Designing a minibinder against a VOC family protein from Eubacteriales

The target is a VOC family protein from Eubacteriales, and the binder is a 90-residue minibinder.

Target sequence: MKQDSTIRGLAHIGVMTADMEASVAFYTNHLNFTCTHRQFLGETELAFLEVGNCIIELIARPDSSQVNQLKPGQVDHVALRVEDLDAEVERLEKDGITMFAPAKDAAIFAGGIRCVFFPGPSGERIELFQIN

Starting binder sequence: SLLEEIARRAVDEVIAEARRAAEEEGDPRAAEAARFLEENRERYVKALVQIAVWRGLGDVESKSEDERELLLSFLKDQARRDVVEELGSV

This is the structural model for those sequences.
Amino acid sequence: MKQDSTIRGLAHIGVMTADMEASVAFYTNHLNFTCTHRQFLGETELAFLEVGNCIIELIARPDSSQVNQLKPGQVDHVALRVEDLDAEVERLEKDGITMFAPAKDAAIFAGGIRCVFFPGPSGERIELFQIN
Amino acid sequence: SLLEEIARRAVDEVIAEARRAAEEEGDPRAAEAARFLEENRERYVKALVQIAVWRGLGDVESKSEDERELLLSFLKDQARRDVVEELGSV
């Protein structure tokens, strides 16, 4: 029997950019993407680009911190769309998977979102992403 | 456990790095990173332990001191990368 999971598919892939304007222009001019949403979240700028069923979240951060390990061009994370994030978190924690931090809410899109990150077996960043 | 102690050391060293950067460079992002790691210290420790075990690095008692230092460096890199991304993405 398949587990009762609300994970429904890919939400987006987060990609680091060194130059938001150049990246948005590249994807929209040459790869047929449309920028469907663009917003600051704190000091970070996010741009959501879409073509067909592909969603790229471009992430631009101030790159002046000695602590940061930013690598422009790198895929930062893979996000999976979920219908009930808190239920998925409970299920994953029962399986022994630890979230880096508690789930958080963010004021993006009209209804906001809820998300949480955890590591995969190779240290990849996996996100569960609930659009409210 | 010894693995947990190494992971805790990794988190604490990254916190110290961020505190120094905030104080010496006046970098508000480093101060925010330090606070975030402090607020989530035990979760980071557990997550780093889990990553180490998954990578087959959990048998710390059989490792040389040099191998343990490489593990420490690896775990610090994981924590540094994650905190920056946690604060800036969704």

The complexes described here are computer models, and every verdict on binding is a prediction drawn from them, not a laboratory measurement.

Problem: The parent sequence, meaning the best design so far, is at first the starting binder. Three swaps go in together: A18S on helix 1, and R43E and I51T on helix 2. What is the expected affinity change?

Solution: A decrease, so the parent sequence stays as it is. In the parent, binder Arg43 forms a salt bridge with target Glu93 and lies against Phe100, Ala101 and Pro102. Ile51 rests on target Pro119, while Ala18 only grazes Val67. The model of the variant is too uncertain to show what replaces these contacts. A likely contributor is R43E, which puts a negative charge where the parent's positive one faces target Glu93.

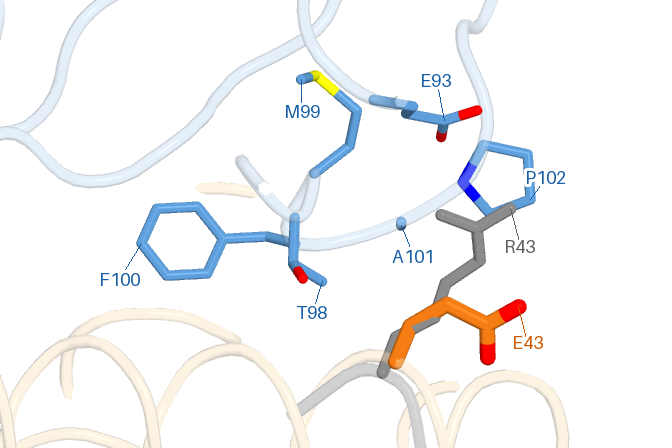
Close-up of R43E, with the old side chain in gray, the new one in orange and target residues Glu93, Thr98, Met99, Phe100, Ala101 and Pro102 in blue. Each close-up shows one of several predicted models, with close polar atoms joined by dashes; the discussion ignores those that don't recur across predictions.

Problem: The next step tries Q50I on helix 2 with Q78L and R80Q on helix 3. Is this variant predicted to be a stronger or weaker binder than the parent sequence?

Solution: Weaker, and none of the three is kept. The side chain of binder Gln50 hydrogen-bonds to the target's backbone at Gly96 and Thr98. Arg80 packs against target Gln69, and Gln78 makes only a marginal approach to Gly123. The variant's placement on the target can't be trusted in detail. Still, isoleucine has no polar side-chain group to replace the hydrogen bonds of Gln50, which may be part of the loss.

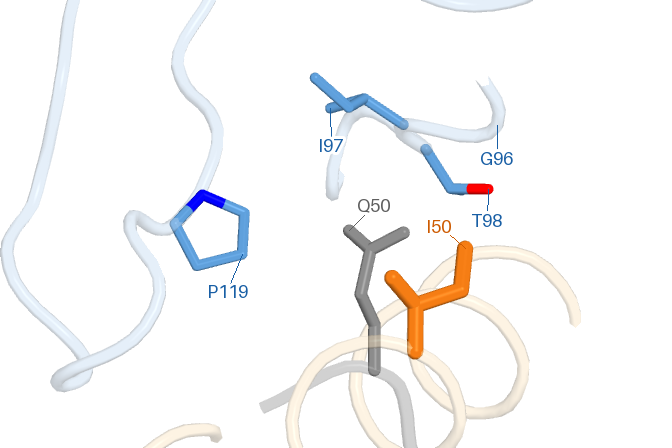
Close-up of Q50I, with target residues Gly96, Ile97, Thr98 and Pro119.

Problem: Now E25D on helix 1 is combined with A47V and R55D on helix 2. Predict the consequence for target engagement.

Solution: Probably weaker engagement, so the parent sequence is unchanged. Before the swaps, binder Glu25 touches target Gln66, Ala47 sits on Thr98 and Phe100, and Arg55 covers Ser122. No dependable model of the new contacts is available. One plausible cost is R55D, which trades a long, positively charged side chain for a short, negative one. The effect of A47V can't be separated from it.

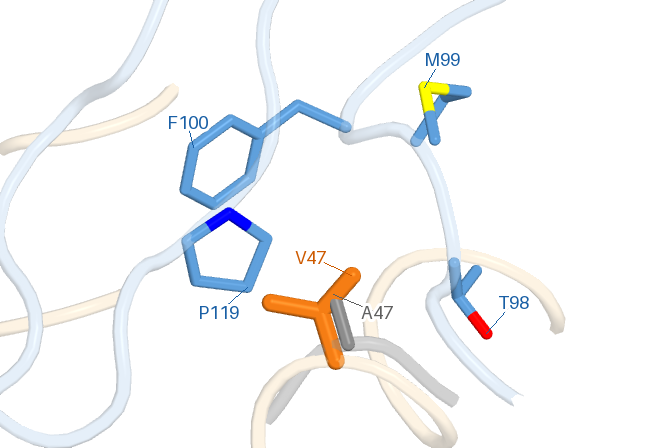
Close-up of A47V, with target residues Thr98, Met99, Phe100 and Pro119.

Problem: This step joins N40D and Q50A on helix 2 to E85A on helix 3. State how the three swaps alter the predicted interaction between the binder and the target.

Solution: The interaction is diminished, and the parent sequence stands. Binder Asn40 packs on target Ala101, and Gln50 holds the backbone of Gly96 and Thr98. Glu85 is in a mixed position: it forms a salt bridge with target Arg61 but also sits near Asp76, which carries the same negative charge. The variant's own contacts remain unclear. Q50A removes a side chain that can hydrogen-bond, a likely loss, whereas E85A gives up an attraction and a repulsion at once.

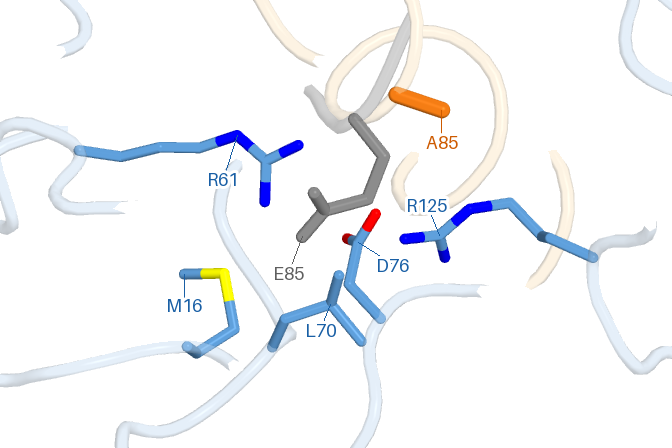
Close-up of E85A, with target residues Met16, Arg61, Leu70, Asp76 and Arg125.

Problem: Suppose someone swapped in A21R on helix 1 and A47N on helix 2. Would that be a predicted upgrade for binding?

Solution: Yes, an upgrade, and both swaps join the parent sequence. Binder Arg21 still packs on target Gln66 and now hydrogen-bonds to its backbone. Asn47 keeps Thr98 and Phe100, reaches Pro119, and adds a hydrogen bond to the backbone of Thr98. There are costs elsewhere: Arg43 loses its salt bridge with Glu93, and Gln50 loses its bond to Gly96. The two new polar side chains probably help by bonding where alanine could not, though their shares can't be told apart.

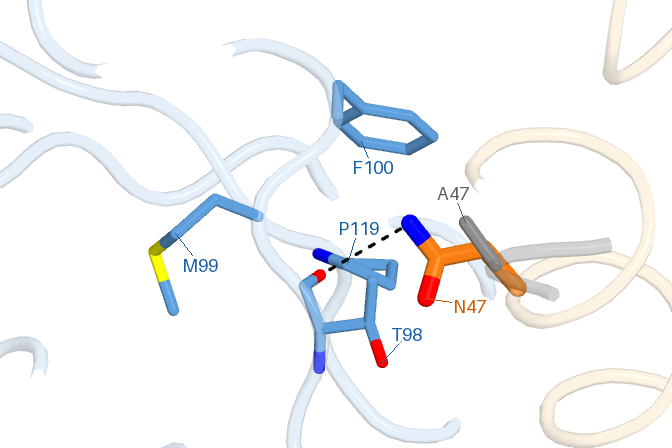
Close-up of A47N, with target residues Thr98, Met99, Phe100 and Pro119.

Problem: Against the updated parent sequence come A18D on helix 1, D27N in the loop after it, and F36W on helix 2. What is the predicted verdict?

Solution: Detrimental, and by a wide margin, so all three are dropped. Binder Phe36 packs on target Ala101. Ala18 and Asp27 are peripheral, the first near Val67 and the second near Ser64, Ser65 and Gln66. The modelled variant gives no reliable view of the new side chains. Tryptophan is larger than phenylalanine and may crowd the spot by Ala101, but the contacts alone don't account for so large a drop.

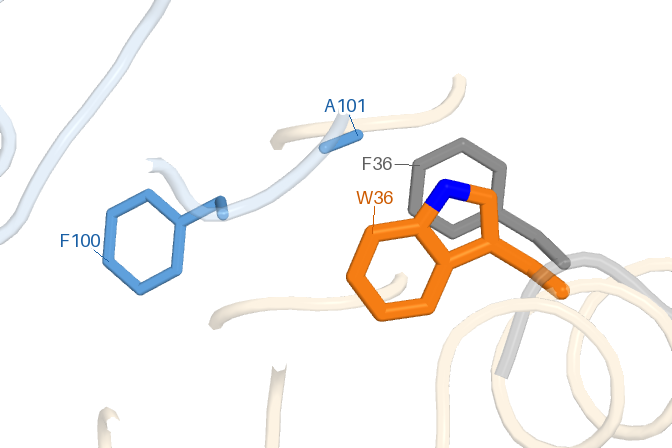
Close-up of F36W, with target residues Phe100 and Ala101.

Problem: R29Q, Q50L and W54F, all on helix 2, are made together. What is the expected affinity change?

Solution: A decrease, and the parent sequence is retained. Binder Arg29 forms a salt bridge with target Glu43 and packs on Glu43, Pro62 and Ser65. Trp54 covers Pro119, Gly120 and Pro121. Gln50 no longer has a steady contact in this parent. How the variant sits is uncertain, but R29Q removes the positive charge that pairs with Glu43, a probable part of the weakening.

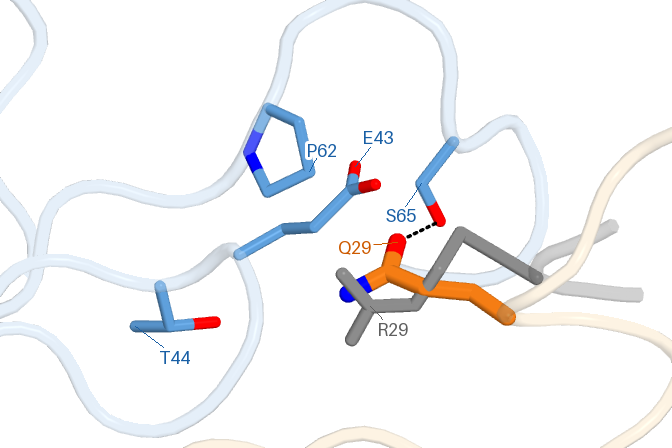
Close-up of R29Q, with target residues Glu43, Thr44, Pro62 and Ser65.

Problem: This step places Y44F on helix 2 alongside V84D and E86Q on helix 3. Is the variant predicted to be stronger or weaker than the parent sequence?

Solution: Weaker, so nothing is carried forward. Here the new contacts can be read. Binder Phe44 stays on target Phe100, just as Tyr44 did. Asp84 keeps its backbone hydrogen bond to Arg61 but loses the packing on Arg61, Val67 and Asn68. Gln86 gains Phe100 and keeps Phe117, yet loses the backbone bond to Lys104 and the salt bridge with Arg125. Asp82 loses its salt bridge with Arg125 too. The likeliest reason is this loss of charge pairing around Arg125.

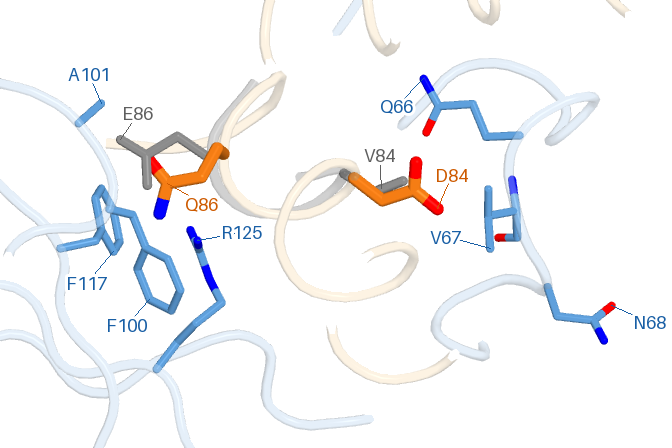
Close-up of E86Q and V84D, with target residues Gln66, Val67, Asn68, Phe100, Ala101, Phe117 and Arg125.

Problem: Two tyrosines are introduced, E25Y on helix 1 and R80Y on helix 3. Predict the consequence for target engagement.

Solution: Probably much weaker engagement, and the parent sequence remains. Binder Glu25 has no steady contact in this parent, and Arg80 packs only on target Gln69. The variant can't be placed with any assurance. These modest contacts don't explain the size of the predicted loss, so the cause stays open.

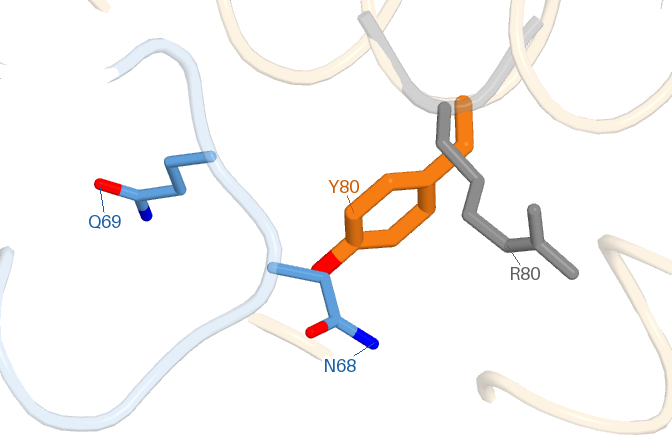
Close-up of R80Y, with target residues Asn68 and Gln69.

Problem: W54Y on helix 2 is paired with V90D, at the binder's last residue. State how the pair alters the predicted interaction with the target.

Solution: The interaction is greatly diminished, and both swaps are rejected. Binder Trp54 lies over target Pro119, Gly120 and Pro121. Val90 packs among Ile108, Ile113, Cys115 and Phe129, while its backbone hydrogen-bonds to His12 and His77. The variant's contacts can't be resolved. Aspartate brings a negative charge into mostly nonpolar surroundings, which is probably unfavorable, though W54Y may also contribute.

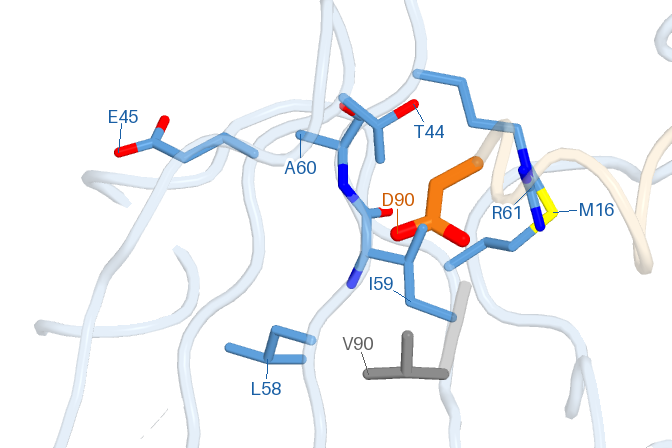
Close-up of V90D, with the variant laid onto the earlier design's pose and target residues Met16, Thr44, Glu45, Leu58, Ile59, Ala60 and Arg61 drawn.

Problem: Suppose someone swapped in R29S on helix 2 with V84L and E86I on helix 3. Would that be a predicted upgrade for binding?

Solution: No, a downgrade, and the parent sequence holds. Binder Arg29 pairs with target Glu43, and Glu86 pairs with Arg125 while packing on Phe117. Val84 sits on Arg61, Val67 and Asn68. What the new side chains touch is not known with confidence. Serine and isoleucine are uncharged, so both salt bridges must go, a likely source of the loss.

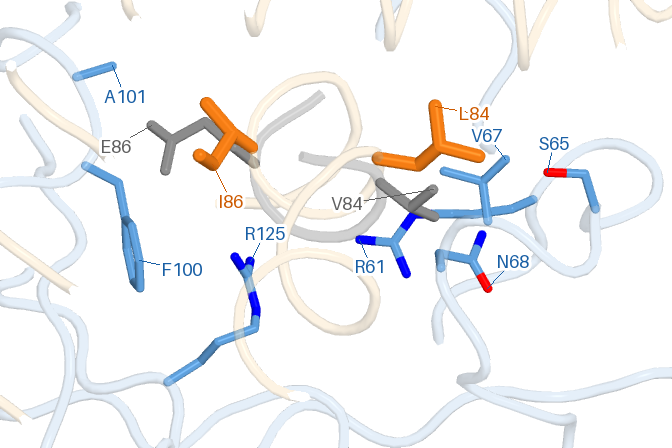
Close-up of E86I and V84L, with target residues Arg61, Ser65, Val67, Asn68, Phe100, Ala101 and Arg125.

Problem: R43M on helix 2 is combined with V84N and E86L on helix 3. What is the predicted verdict?

Solution: Detrimental, strongly so, and the parent sequence is unaltered. Binder Arg43 now hydrogen-bonds through its side chain to the backbone of target Met99, and packs on Thr98, Phe100, Ala101 and Pro102. Glu86 again contributes its salt bridge with Arg125. The replacement contacts are unresolved. Methionine can't renew the hydrogen bond and leucine can't renew the salt bridge, so lost polar contacts are a reasonable inference.

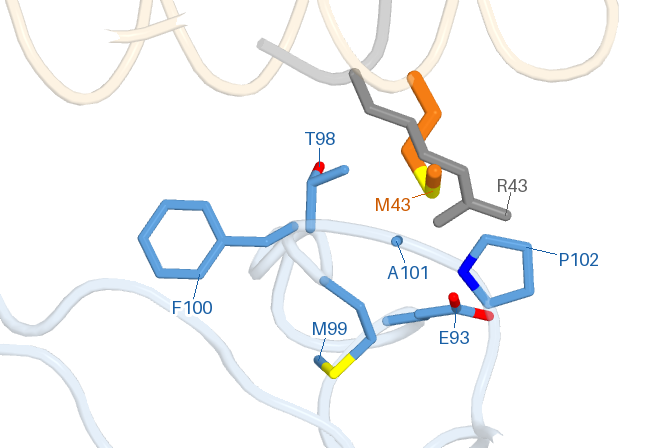
Close-up of R43M, with target residues Glu93, Thr98, Met99, Phe100, Ala101 and Pro102.

Problem: E5R on helix 1, Y44F on helix 2 and E85G on helix 3 are made together. What is the expected affinity change?

Solution: An increase, and a large one, so all three enter the parent sequence. Binder residue 5 has no steady target contact before or after, and Phe44 stays on target Phe100. Glu85 had packed on Leu70, Asp76 and Arg125, with a salt bridge to Arg125 but a like charge near Asp76. Gly85 keeps only a backbone hydrogen bond to Arg125. Relief from the repulsion by Asp76 may help, but E85A removed that charge too, in a losing set, so the credit remains unsettled.

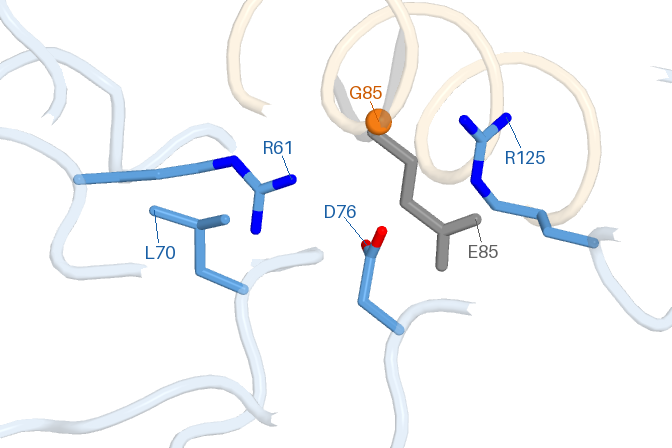
Close-up of E85G, with target residues Arg61, Leu70, Asp76 and Arg125.

Problem: Onto this new parent sequence go R43N and I51V on helix 2 and V84A on helix 3. Is the variant predicted to be stronger or weaker?

Solution: Stronger, and all three are carried forward. Binder Asn43 gives up target Ala101 and Pro102 but keeps Thr98, Phe100 and the hydrogen bond to the backbone of Met99. Val51 holds the same Pro119 and Gly123 as isoleucine did. Ala84 trades Arg61 and Leu70 for Val67. Arg55 returns to Ser122, while Trp54 loses Pro119. A plausible reading is that smaller side chains suffice here, provided residue 43 can still hydrogen-bond.

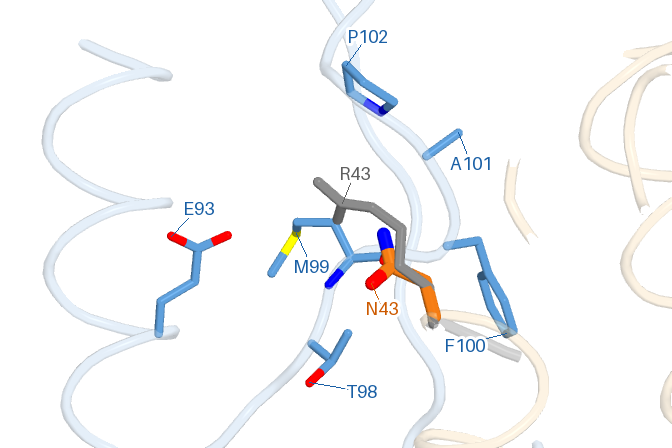
Close-up of R43N, with target residues Glu93, Thr98, Met99, Phe100, Ala101 and Pro102.

Problem: The next set is N47L and W54I on helix 2 with G88Y near the end of helix 3. Predict the consequence for target engagement.

Solution: Probably far weaker engagement, so the parent sequence is kept. Binder Leu47 still packs on target Thr98, Phe100 and Pro119 but loses the hydrogen bond to the backbone of Thr98. Ile54 keeps Pro121 and loses Gly120. Tyr88 gains Arg61 and Pro62, where glycine had made only slight contact. Nearby, Asn43 leaves Phe100 and Val51 leaves Pro119. The nonpolar leucine's missing hydrogen bond is one likely cost among several.

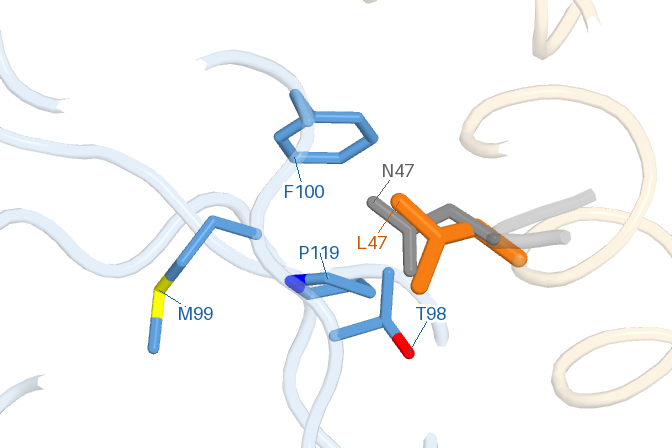
Close-up of N47L, with target residues Thr98, Met99, Phe100 and Pro119.

Problem: F44E on helix 2 is tried with V90A at the end of the chain. State how the two swaps alter the predicted interaction.

Solution: The interaction is severely diminished, and neither swap is adopted. Val90 had packed on target Phe48, Ile108 and Cys115, with backbone hydrogen bonds to His12 and Glu57. Ala90 has only faint contacts. Binder Glu44 still touches Phe100, but Asn47 and Asp82 leave that residue, and Asp82 loses its salt bridge with Arg125. Alanine is probably too small to fill the place of valine, though F44E may share the blame.

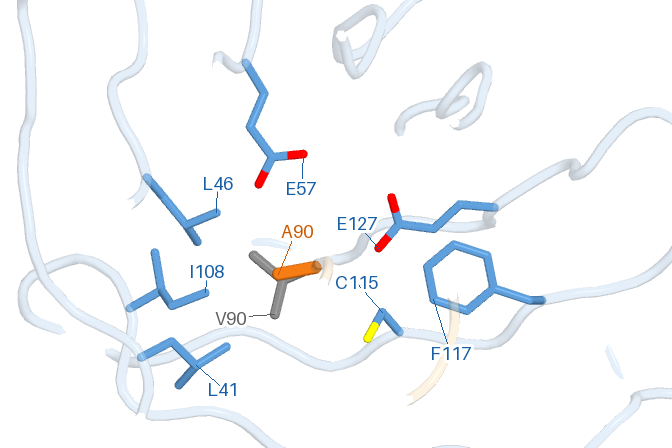
Close-up of V90A, with target residues Leu41, Leu46, Glu57, Ile108, Cys115, Phe117 and Glu127.

Problem: Suppose someone swapped in A84S on helix 3 and V90N at the last residue. Would that be a predicted upgrade for binding?

Solution: No, more of a wash, and the parent sequence is not replaced. Binder Ser84 gains hydrogen bonds to target Arg61 but loses Val67. Asn90 packs on Leu41 and Ala106 and hydrogen-bonds to Lys104, in exchange for the earlier contacts with His12, Glu57, Phe48, Ile108 and Cys115. Arg55 loses Ser122, and Asp82 loses its salt bridge with Arg125. New polar contacts may roughly offset what is lost.

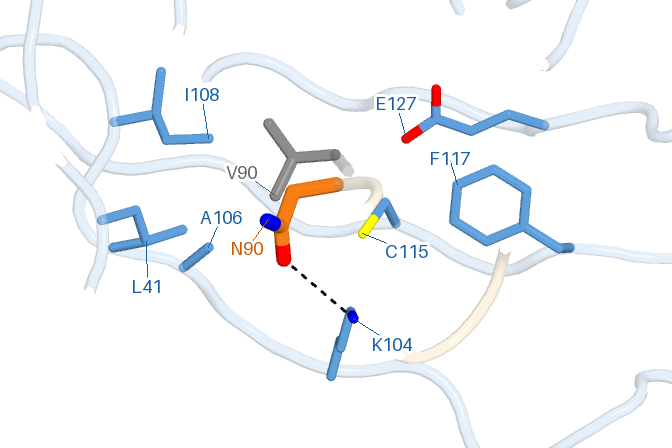
Close-up of V90N, with target residues Leu41, Lys104, Ala106, Ile108, Cys115, Phe117 and Glu127.

The best design overall is therefore the parent sequence as it stood before this last step. It carries E5R, A21R, R43N, Y44F, A47N, I51V, V84A and E85G, and is predicted to bind far better than the starting binder.

Final binder sequence: SLLERIARRAVDEVIAEARRRAEEEGDPRAAEAARFLEENRENFVKNLVQVAVWRGLGDVESKSEDERELLLSFLKDQARRDVAGELGSV

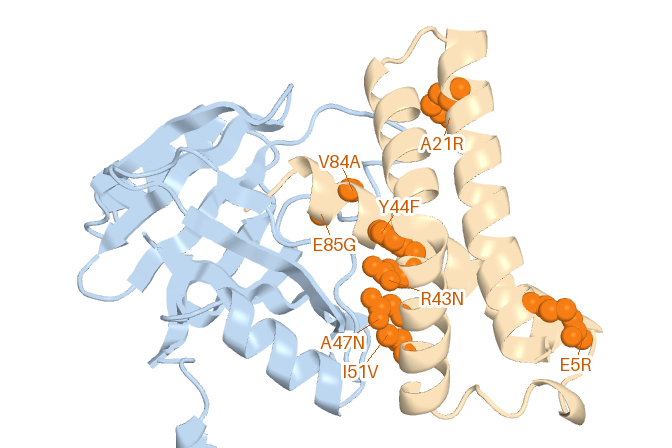
The whole final complex, with the target in pale blue, the binder in pale orange and the side chains that differ from the start as orange spheres.

What does this target want from a binder? The predictions favor a helix 2 that lies along target residues 98 to 102 and 119 to 122. Positions 43 and 47 suit asparagine, whose side chain can hydrogen-bond to the target's backbone while packing on Thr98 and Phe100. The sets that put glutamate or methionine at 43, or valine or leucine at 47, all fare worse. Phenylalanine at 44 fits against Phe100, although it appears in a losing set as well as a winning one. Valine serves at 51, and tryptophan is the safer choice at 54, where phenylalanine, tyrosine and isoleucine all appear in losing sets.

Charge matters at a few places. Arginine at 29 pairs with target Glu43, and the glutamine and serine sets both lose. Glutamate at 86 and aspartate at 82 pair with Arg125, and every set that replaces Glu86 loses. Near Asp76, glycine at 85 is part of the largest gain, but the losing alanine set warns against crediting charge removal alone.

On helix 3, position 84 favors a small side chain: alanine is in a winning set and serine in an even one, while aspartate, leucine and asparagine are in losing ones. At the chain's end, valine at 90 is favored and asparagine looks tolerable, but aspartate and alanine are best avoided. Since every step combines swaps, these are leanings to test one at a time, not settled rules.